Side-chain changes in a nanobody against a FaeA-like protein

An aspartate on a helix of the target, a FaeA-like protein from Enterobacteriaceae, was the meeting point for the CDR1 and CDR3 loops of the starting design, a 123-residue nanobody. All structures were computed, and every statement about binding came from a prediction of interface quality rather than a measurement.

Target sequence: MHSRCDVYDKIIRFMEERNASVSPLKTREIADGCEMSVYLALYYLRELNRQHIVEPDRSGKGSAIYWHLVN

Starting nanobody: DVQLVESGGGLVQPGGSLRLSCAASGRTRYLRNLGWFRQAPGKEREFIGAIRTVSGSTYYALSEYGRFTISRDNSKNTLYLQMNSLRPEDTAVYYCAAAYLAGSSDPEGYNYWGQGTLVTVSS

Modelled complex:
Amino acid sequence: MHSRCDVYDKIIRFMEERNASVSPLKTREIADGCEMSVYLALYYLRELNRQHIVEPDRSGKGSAIYWHLVN
Amino acid sequence: DVQLVESGGGLVQPGGSLRLSCAASGRTRYLRNLGWFRQAPGKEREFIGAIRTVSGSTYYALSEYGRFTISRDNSKNTLYLQMNSLRPEDTAVYYCAAAYLAGSSDPEGYNYWGQGTLVTVSS
Repeated sequence: MHSRCDVYDKIIRFMEERNASVSPLKTREIADGCEMSVYLALYYLRELNRQHIVEPDRSGKGSAIYWHLVN
Repeated sequence: DVQLVESGGGLVQPGGSLRLSCAASGRTRYLRNLGWFRQAPGKEREFIGAIRTVSGSTYYALSEYGRFTISRDNSKNTLYLQMNSLRPEDTAVYYCAAAYLAGSSDPEGYNYWGQGTLVTVSS
């Protein structure tokens, strides 16, 4: 059983390793890389967005949401 | 990765003051909450207060009645706890902690912890 705070660190590390401030990642890529469901990844990414750590690309790119790390 | 190092603990007489420091280094860019906890012998770890890194706003445990003040230096790398009017019951190991989520008062919400610094308040 992982604590909630461990999951946030895992996502941030994964995104940093993929240079996600320059090359945004899909929710599915983050979910797969962090070994969780797409639903859980989206839940955590929304919280990271509230914390001003990530931002979504929501400009009408179909159903896929891309996320980048805030510089 | 993220390292937190407390300093400034020691022996102080009742009524005295002490300022603790916490130096943060490493991957600190995304930390959103910095807090102080303490643990007295035989007791659970107790939240003292925290500062939100984006807004700079502070908040304290309801049991804290204005004797303690949390601040950061201009570089944002050092967190302080100013403790005034110290009492023997303030004797504890004091811990600095950091979190990705602002506003937490629970230890489980903090990602990184220092090793602690001992404060002894004794006549």

Residues are numbered sequentially along each chain, not by an antibody scheme. The target aspartate, Asp9, formed a salt bridge with binder Arg27 and hydrogen bonds with binder Tyr100 and Tyr112. Each variant was made from, and compared with, the best design so far, called the incumbent.

The S55T change added a methyl group to binder Ser55, a CDR2 residue with no persistent target contact. By the model, the variant was about as likely to bind as the incumbent, and it was not kept. Thr55 also stayed clear of the target, which probably explained the lack of effect.

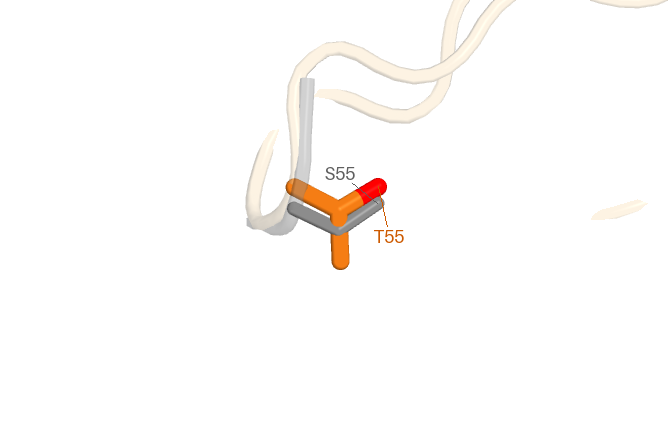
S55T is shown with the old side chain gray and the new one orange; target residues, blue in close-ups, are too distant to appear. The close-ups each come from a single predicted structure, whose polar contacts are dashed; the text counts only contacts that most of the models share.

Y30W enlarged binder Tyr30 in CDR1, which lay against target Ile12, Glu16, Ile53 and Leu69 and hydrogen-bonded to the Val70 backbone. The model made this variant less likely to bind, so tyrosine stayed. No reliable complex emerged, but the bulkier indole may have fitted poorly, and it lacked tyrosine's hydroxyl.

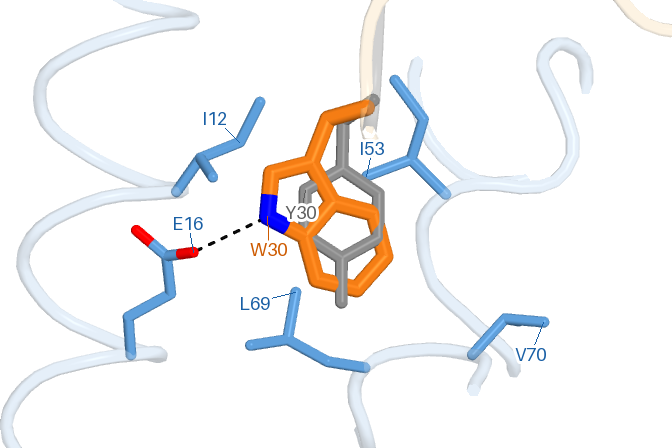
Y30W is shown with target Ile12, Glu16, Ile53, Leu69 and Val70.

Also in CDR1, R32W replaced binder Arg32, which hydrogen-bonded to the backbone of target Gln51 and His52 and rested on Ile53. Binding became far less likely in the prediction, and the change was dropped. The variant could not be placed with confidence. An indole probably could not stand in for a flexible arginine donating hydrogen bonds to backbone carbonyls.

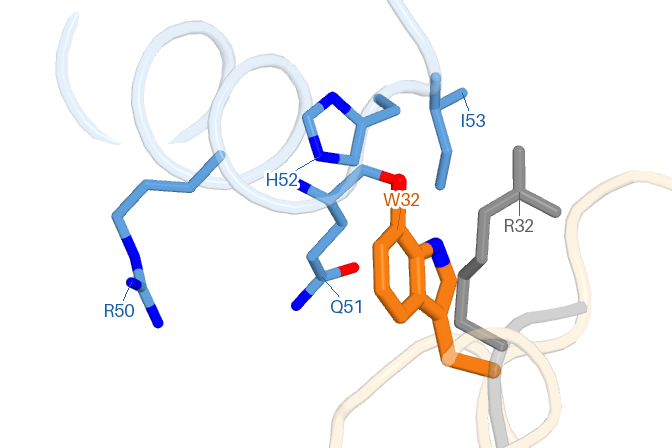
R32W is shown with target Arg50, Gln51, His52 and Ile53.

G109W put a large side chain on binder Gly109 in CDR3, which only grazed target Cys5. This variant was more likely to bind, by the model, and became the incumbent. Trp109 lay against target Arg4, suggesting a gain from covering more surface, perhaps with attraction between the ring and the positive charge.

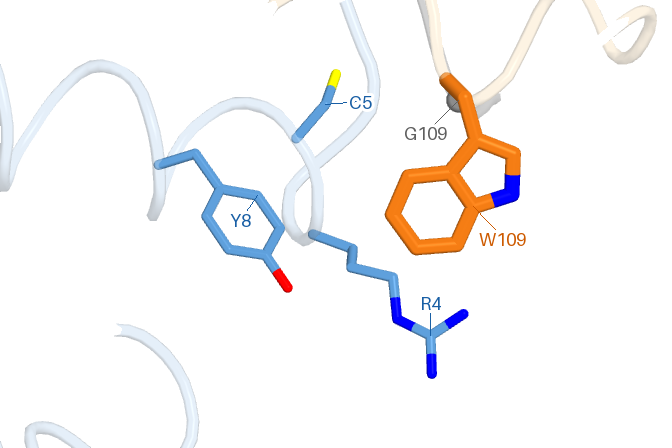
G109W is shown with target Arg4, Cys5 and Tyr8.

Y100V and L101H were made together in CDR3. Binder Tyr100 had contacted target Tyr8, Asp9, Ile12 and Ile53 and hydrogen-bonded to Asp9, while binder Leu101 had touched target Tyr8, Glu47 and Gln51. The model judged the pair far less likely to bind, and neither was retained. No dependable arrangement was found. Losing the aromatic ring, making position 101 more polar, or both could have been responsible.

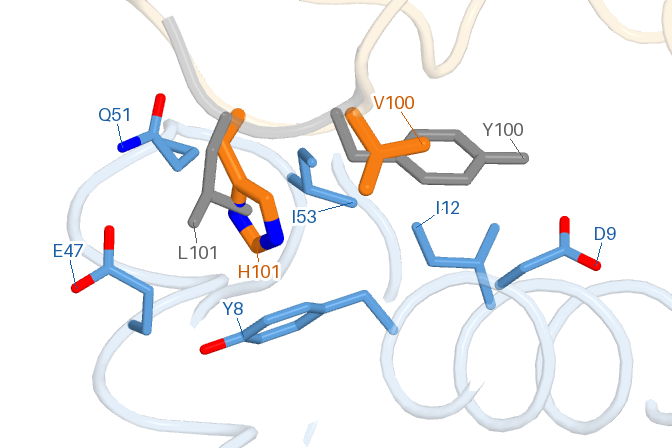
Y100V and L101H are laid onto the earlier design's pose, with target Tyr8, Asp9, Ile12, Glu47, Gln51 and Ile53.

A102N altered binder Ala102, a CDR3 residue whose backbone hydrogen-bonded to target Gln51. The result was far less likely to bind, according to the model, and alanine remained. With no trustworthy complex to inspect, crowding by the larger, polar side chain was only a possibility.

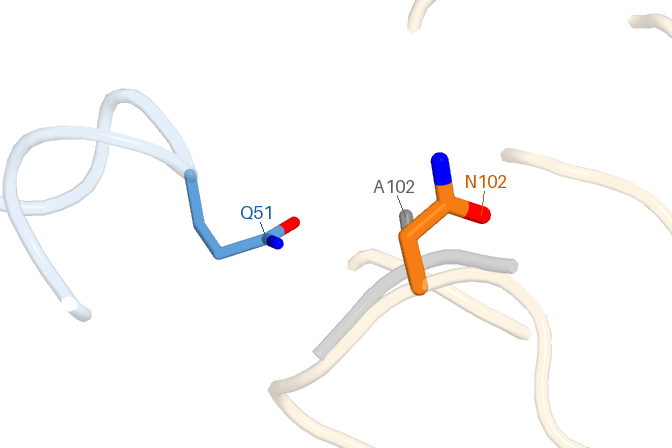
A102N is shown with target Gln51.

L101I exchanged binder Leu101, in contact with target Tyr8, Glu47 and Gln51, for its isomer. Predicted binding became more likely, and Ile101 joined Trp109 in the incumbent. Isoleucine touched Tyr8 and Gln51 but not Glu47 in this structure. The contacts alone did not explain the gain, although branching nearer the backbone may have steadied the loop.

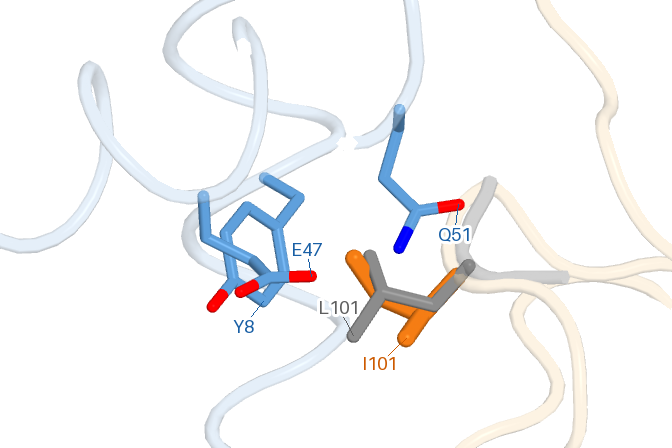
L101I is shown with target Tyr8, Glu47 and Gln51.

A102N was then made beside the new Ile101, with binder Ala102 still bonded through its backbone to target Gln51. By the model, this variant was far less likely to bind and was discarded. Its placement was again uncertain, so the altered neighbour had apparently not made asparagine acceptable.

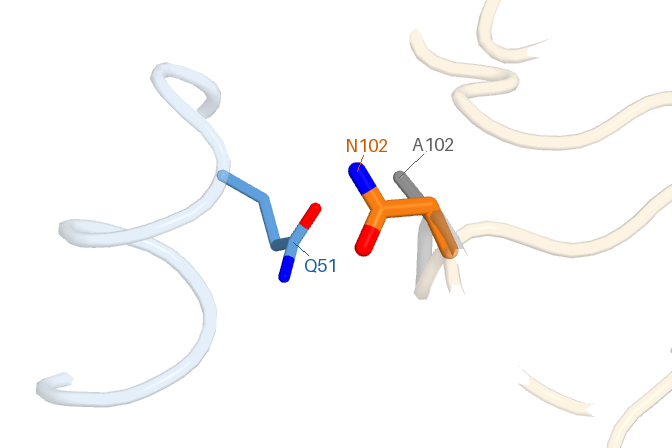
A102N is drawn beside target Gln51.

A102G instead removed the methyl group of binder Ala102, leaving the backbone atoms that had bonded to target Gln51. The model rated it far less likely to bind, and the incumbent stood. No convincing complex was obtained. Glycine may have loosened the loop, which would suggest that alanine balanced small size with backbone restraint.

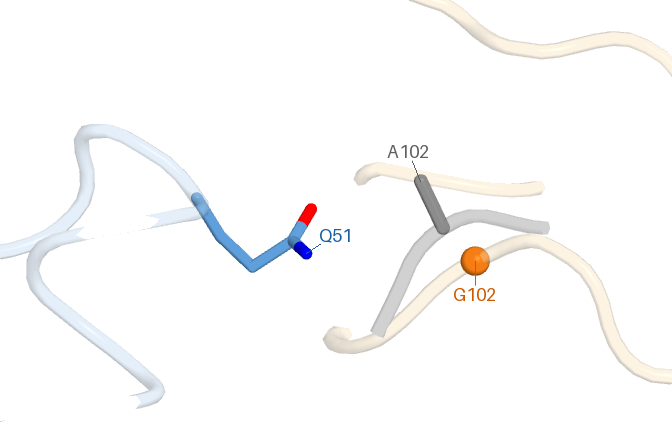
A102G is shown with target Gln51.

N111K placed a positive charge in CDR3, where binder Asn111 had touched target Cys5 and hydrogen-bonded to its backbone. The variant came out more likely to bind in the prediction and was carried forward. Lys111 gave up that hydrogen bond but lay along Cys5 and Asp9 and formed a salt bridge with target Asp6. Its length and charge probably suited this acidic stretch of helix.

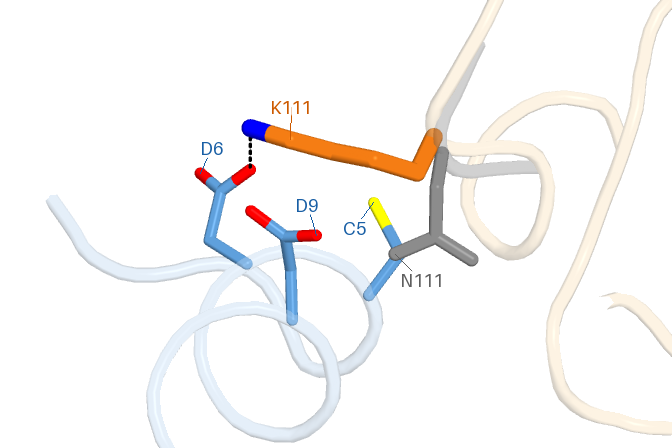
N111K is shown with target Cys5, Asp6 and Asp9.

With Lys111 in place, A102N again replaced the binder alanine whose backbone bonded to target Gln51. It was far less likely to bind, by the model, and was set aside. This time the complex could be interpreted, and Asn102 preserved the backbone hydrogen bond. The contacts therefore left the penalty unexplained, though an effect on loop shape was plausible.

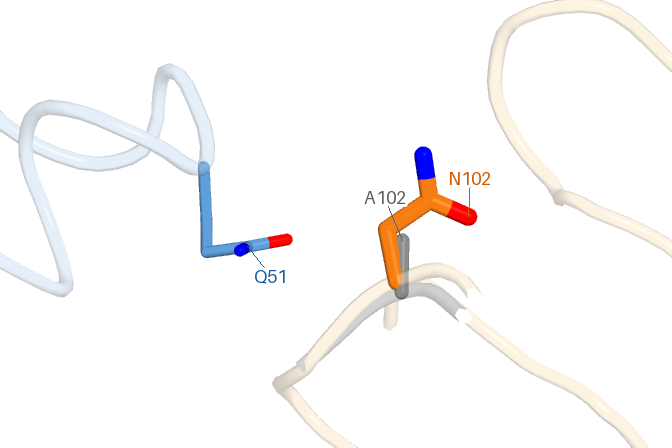
A102N appears next to target Gln51.

K111A shortened binder Lys111, which had contacted target Cys5 and Asp9 and paired with Asp6. Modelled binding was far less likely, and lysine was retained. Ala111 reached only Cys5, supporting the inference that lysine's value lay in engaging the aspartates.

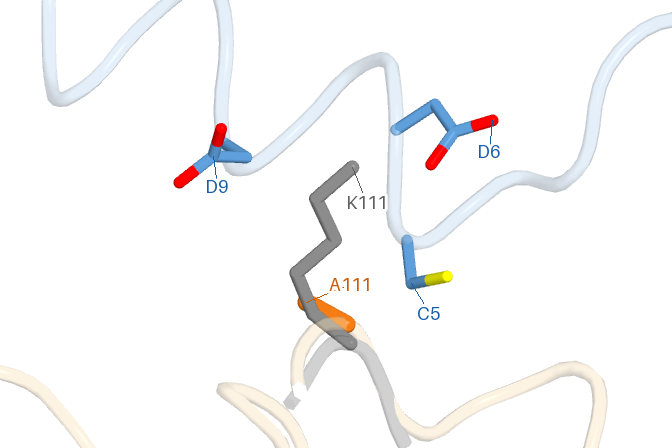
K111A is shown with target Cys5, Asp6 and Asp9.

Y100N replaced binder Tyr100, which sat against target Tyr8, Asp9, Ile12 and Ile53 and hydrogen-bonded to Asp9. The model found the variant far less likely to bind, and it was not adopted. Asn100 touched only Ile12, and binder Ile101 lost a contact with target Glu47 that was present in the incumbent. A small polar side chain apparently could not span the surface that the ring had covered.

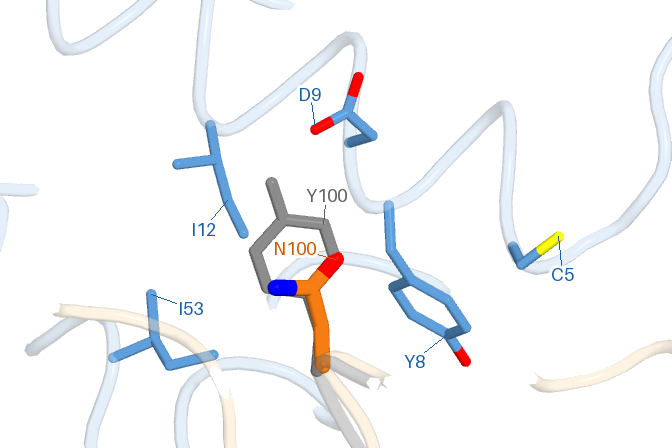
Y100N is shown with target Cys5, Tyr8, Asp9, Ile12 and Ile53.

Y100W and W109G together enlarged the same binder Tyr100, on target Tyr8, Asp9, Ile12 and Ile53, and removed binder Trp109, by then touching target Arg4 and Tyr8. The combination was more likely to bind, by the model, and became the incumbent. Trp100 kept the contacts with Tyr8, Asp9 and Ile12 and the hydrogen bond to Asp9, but no longer met Ile53. Gly109 merely brushed target Cys5.

Elsewhere, binder Arg29 and Tyr112 gained packing against target Asn71 and Asp9, respectively, while binder Tyr30 and Ile101 lost their respective contacts with target Ile12 and Glu47. The interface seemed to have resettled, with the indole still supplying a ring and a hydrogen-bond donor. Neither change could be credited alone.

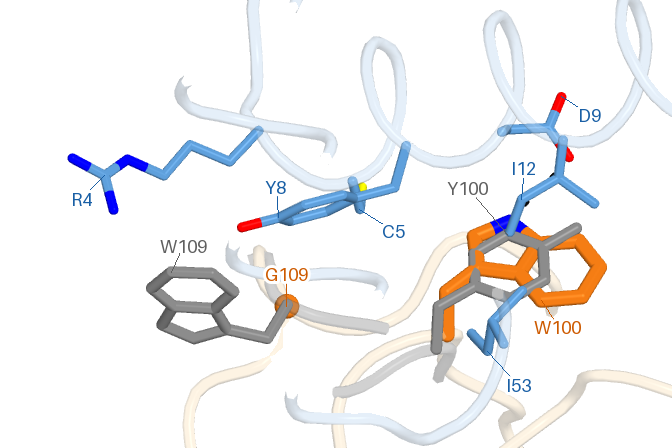
Y100W and W109G are shown with target Arg4, Cys5, Tyr8, Asp9, Ile12 and Ile53.

R32Q and E108Q neutralized opposite charges on the binder. Arg32 had bonded to the backbone of target Gln51 and His52 and touched Ile53, whereas Glu108 in CDR3 scarcely reached target Cys5. In the prediction this variant was far less likely to bind, and both changes were dropped. Gln32 kept only the Ile53 contact, and Gln108 remained marginal. The lost hydrogen bonds were the likelier cause, consistent with R32W, but the changes were not tested separately.

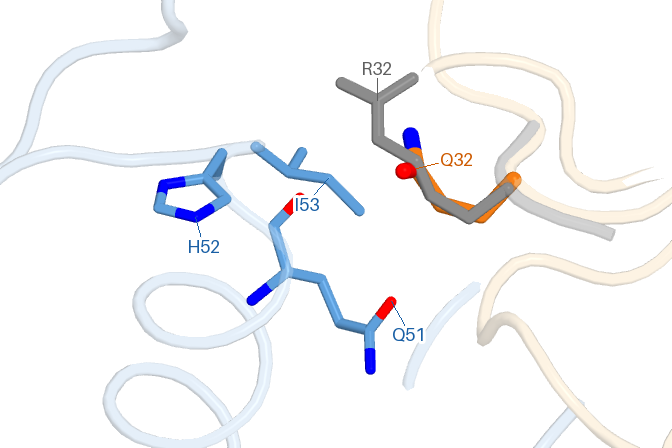
R32Q is shown with target Gln51, His52 and Ile53.

K111N restored the starting residue in place of binder Lys111, which lay on target Cys5 and Asp9 and formed a salt bridge with Asp6. The reversion was far less likely to bind, by the model, so lysine stayed. Asn111 touched Cys5 and recovered the bond to its backbone, but the salt bridge vanished and binder Tyr112 no longer packed against Asp9. As with alanine, a shorter neutral residue seemed a poor match for the aspartates.

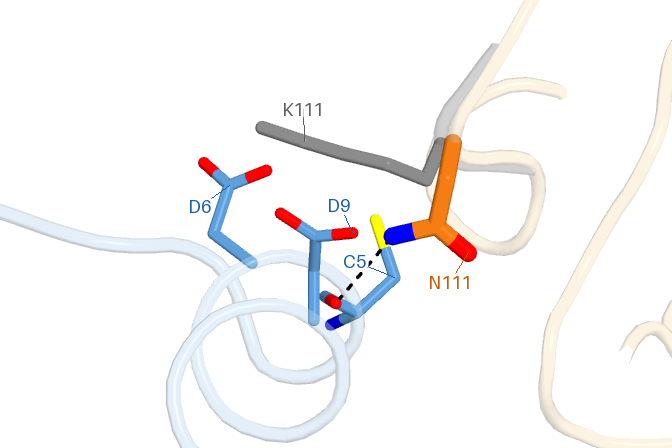
K111N is shown with target Cys5, Asp6 and Asp9.

The best design overall carried Y100W, L101I and N111K, with position 109 back at glycine. By the model it was far more likely to bind than the starting nanobody, and its interface was predicted with confidence.

Final nanobody: DVQLVESGGGLVQPGGSLRLSCAASGRTRYLRNLGWFRQAPGKEREFIGAIRTVSGSTYYALSEYGRFTISRDNSKNTLYLQMNSLRPEDTAVYYCAAAWIAGSSDPEGYKYWGQGTLVTVSS

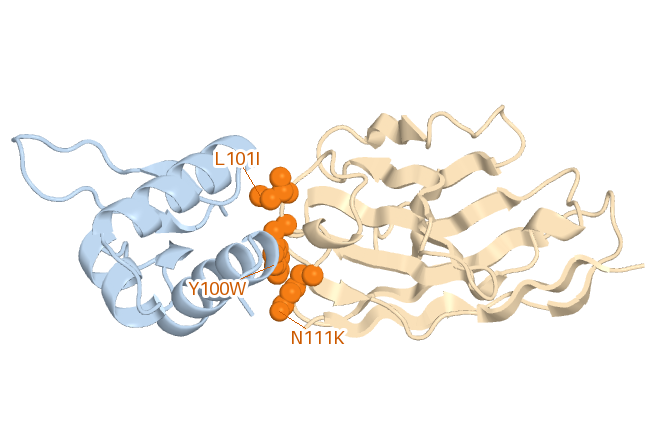
The final complex is shown with the target pale blue, the binder pale orange and the side chains that differ from the start as orange spheres.

The predictions favored a binder that engaged both the target helix around Asp9 and the backbone at Gln51 and His52. On the binder, that meant a large aromatic hydrogen-bond donor at position 100, covering target Tyr8, Asp9 and Ile12, and a long positive side chain at 111, reaching target Asp6. Isoleucine was preferred to leucine at 101, against target Tyr8 and Gln51, and alanine was preferred at 102. In CDR1, the predictions favored keeping Tyr30 against target Ile53 and Leu69 and Arg32 bonded to the target backbone. Salt bridges from binder Asp1 to target Arg13, and from binder Arg27 to target Asp9 and Glu16, persisted but were never probed. Tryptophan at binder position 109 helped alongside Tyr100, although the best design did without it. The binder changes to avoid, by the model, were small residues at 100, asparagine or glycine at 102, short neutral residues at 111, tryptophan at 30 or 32, and probably glutamine at 32.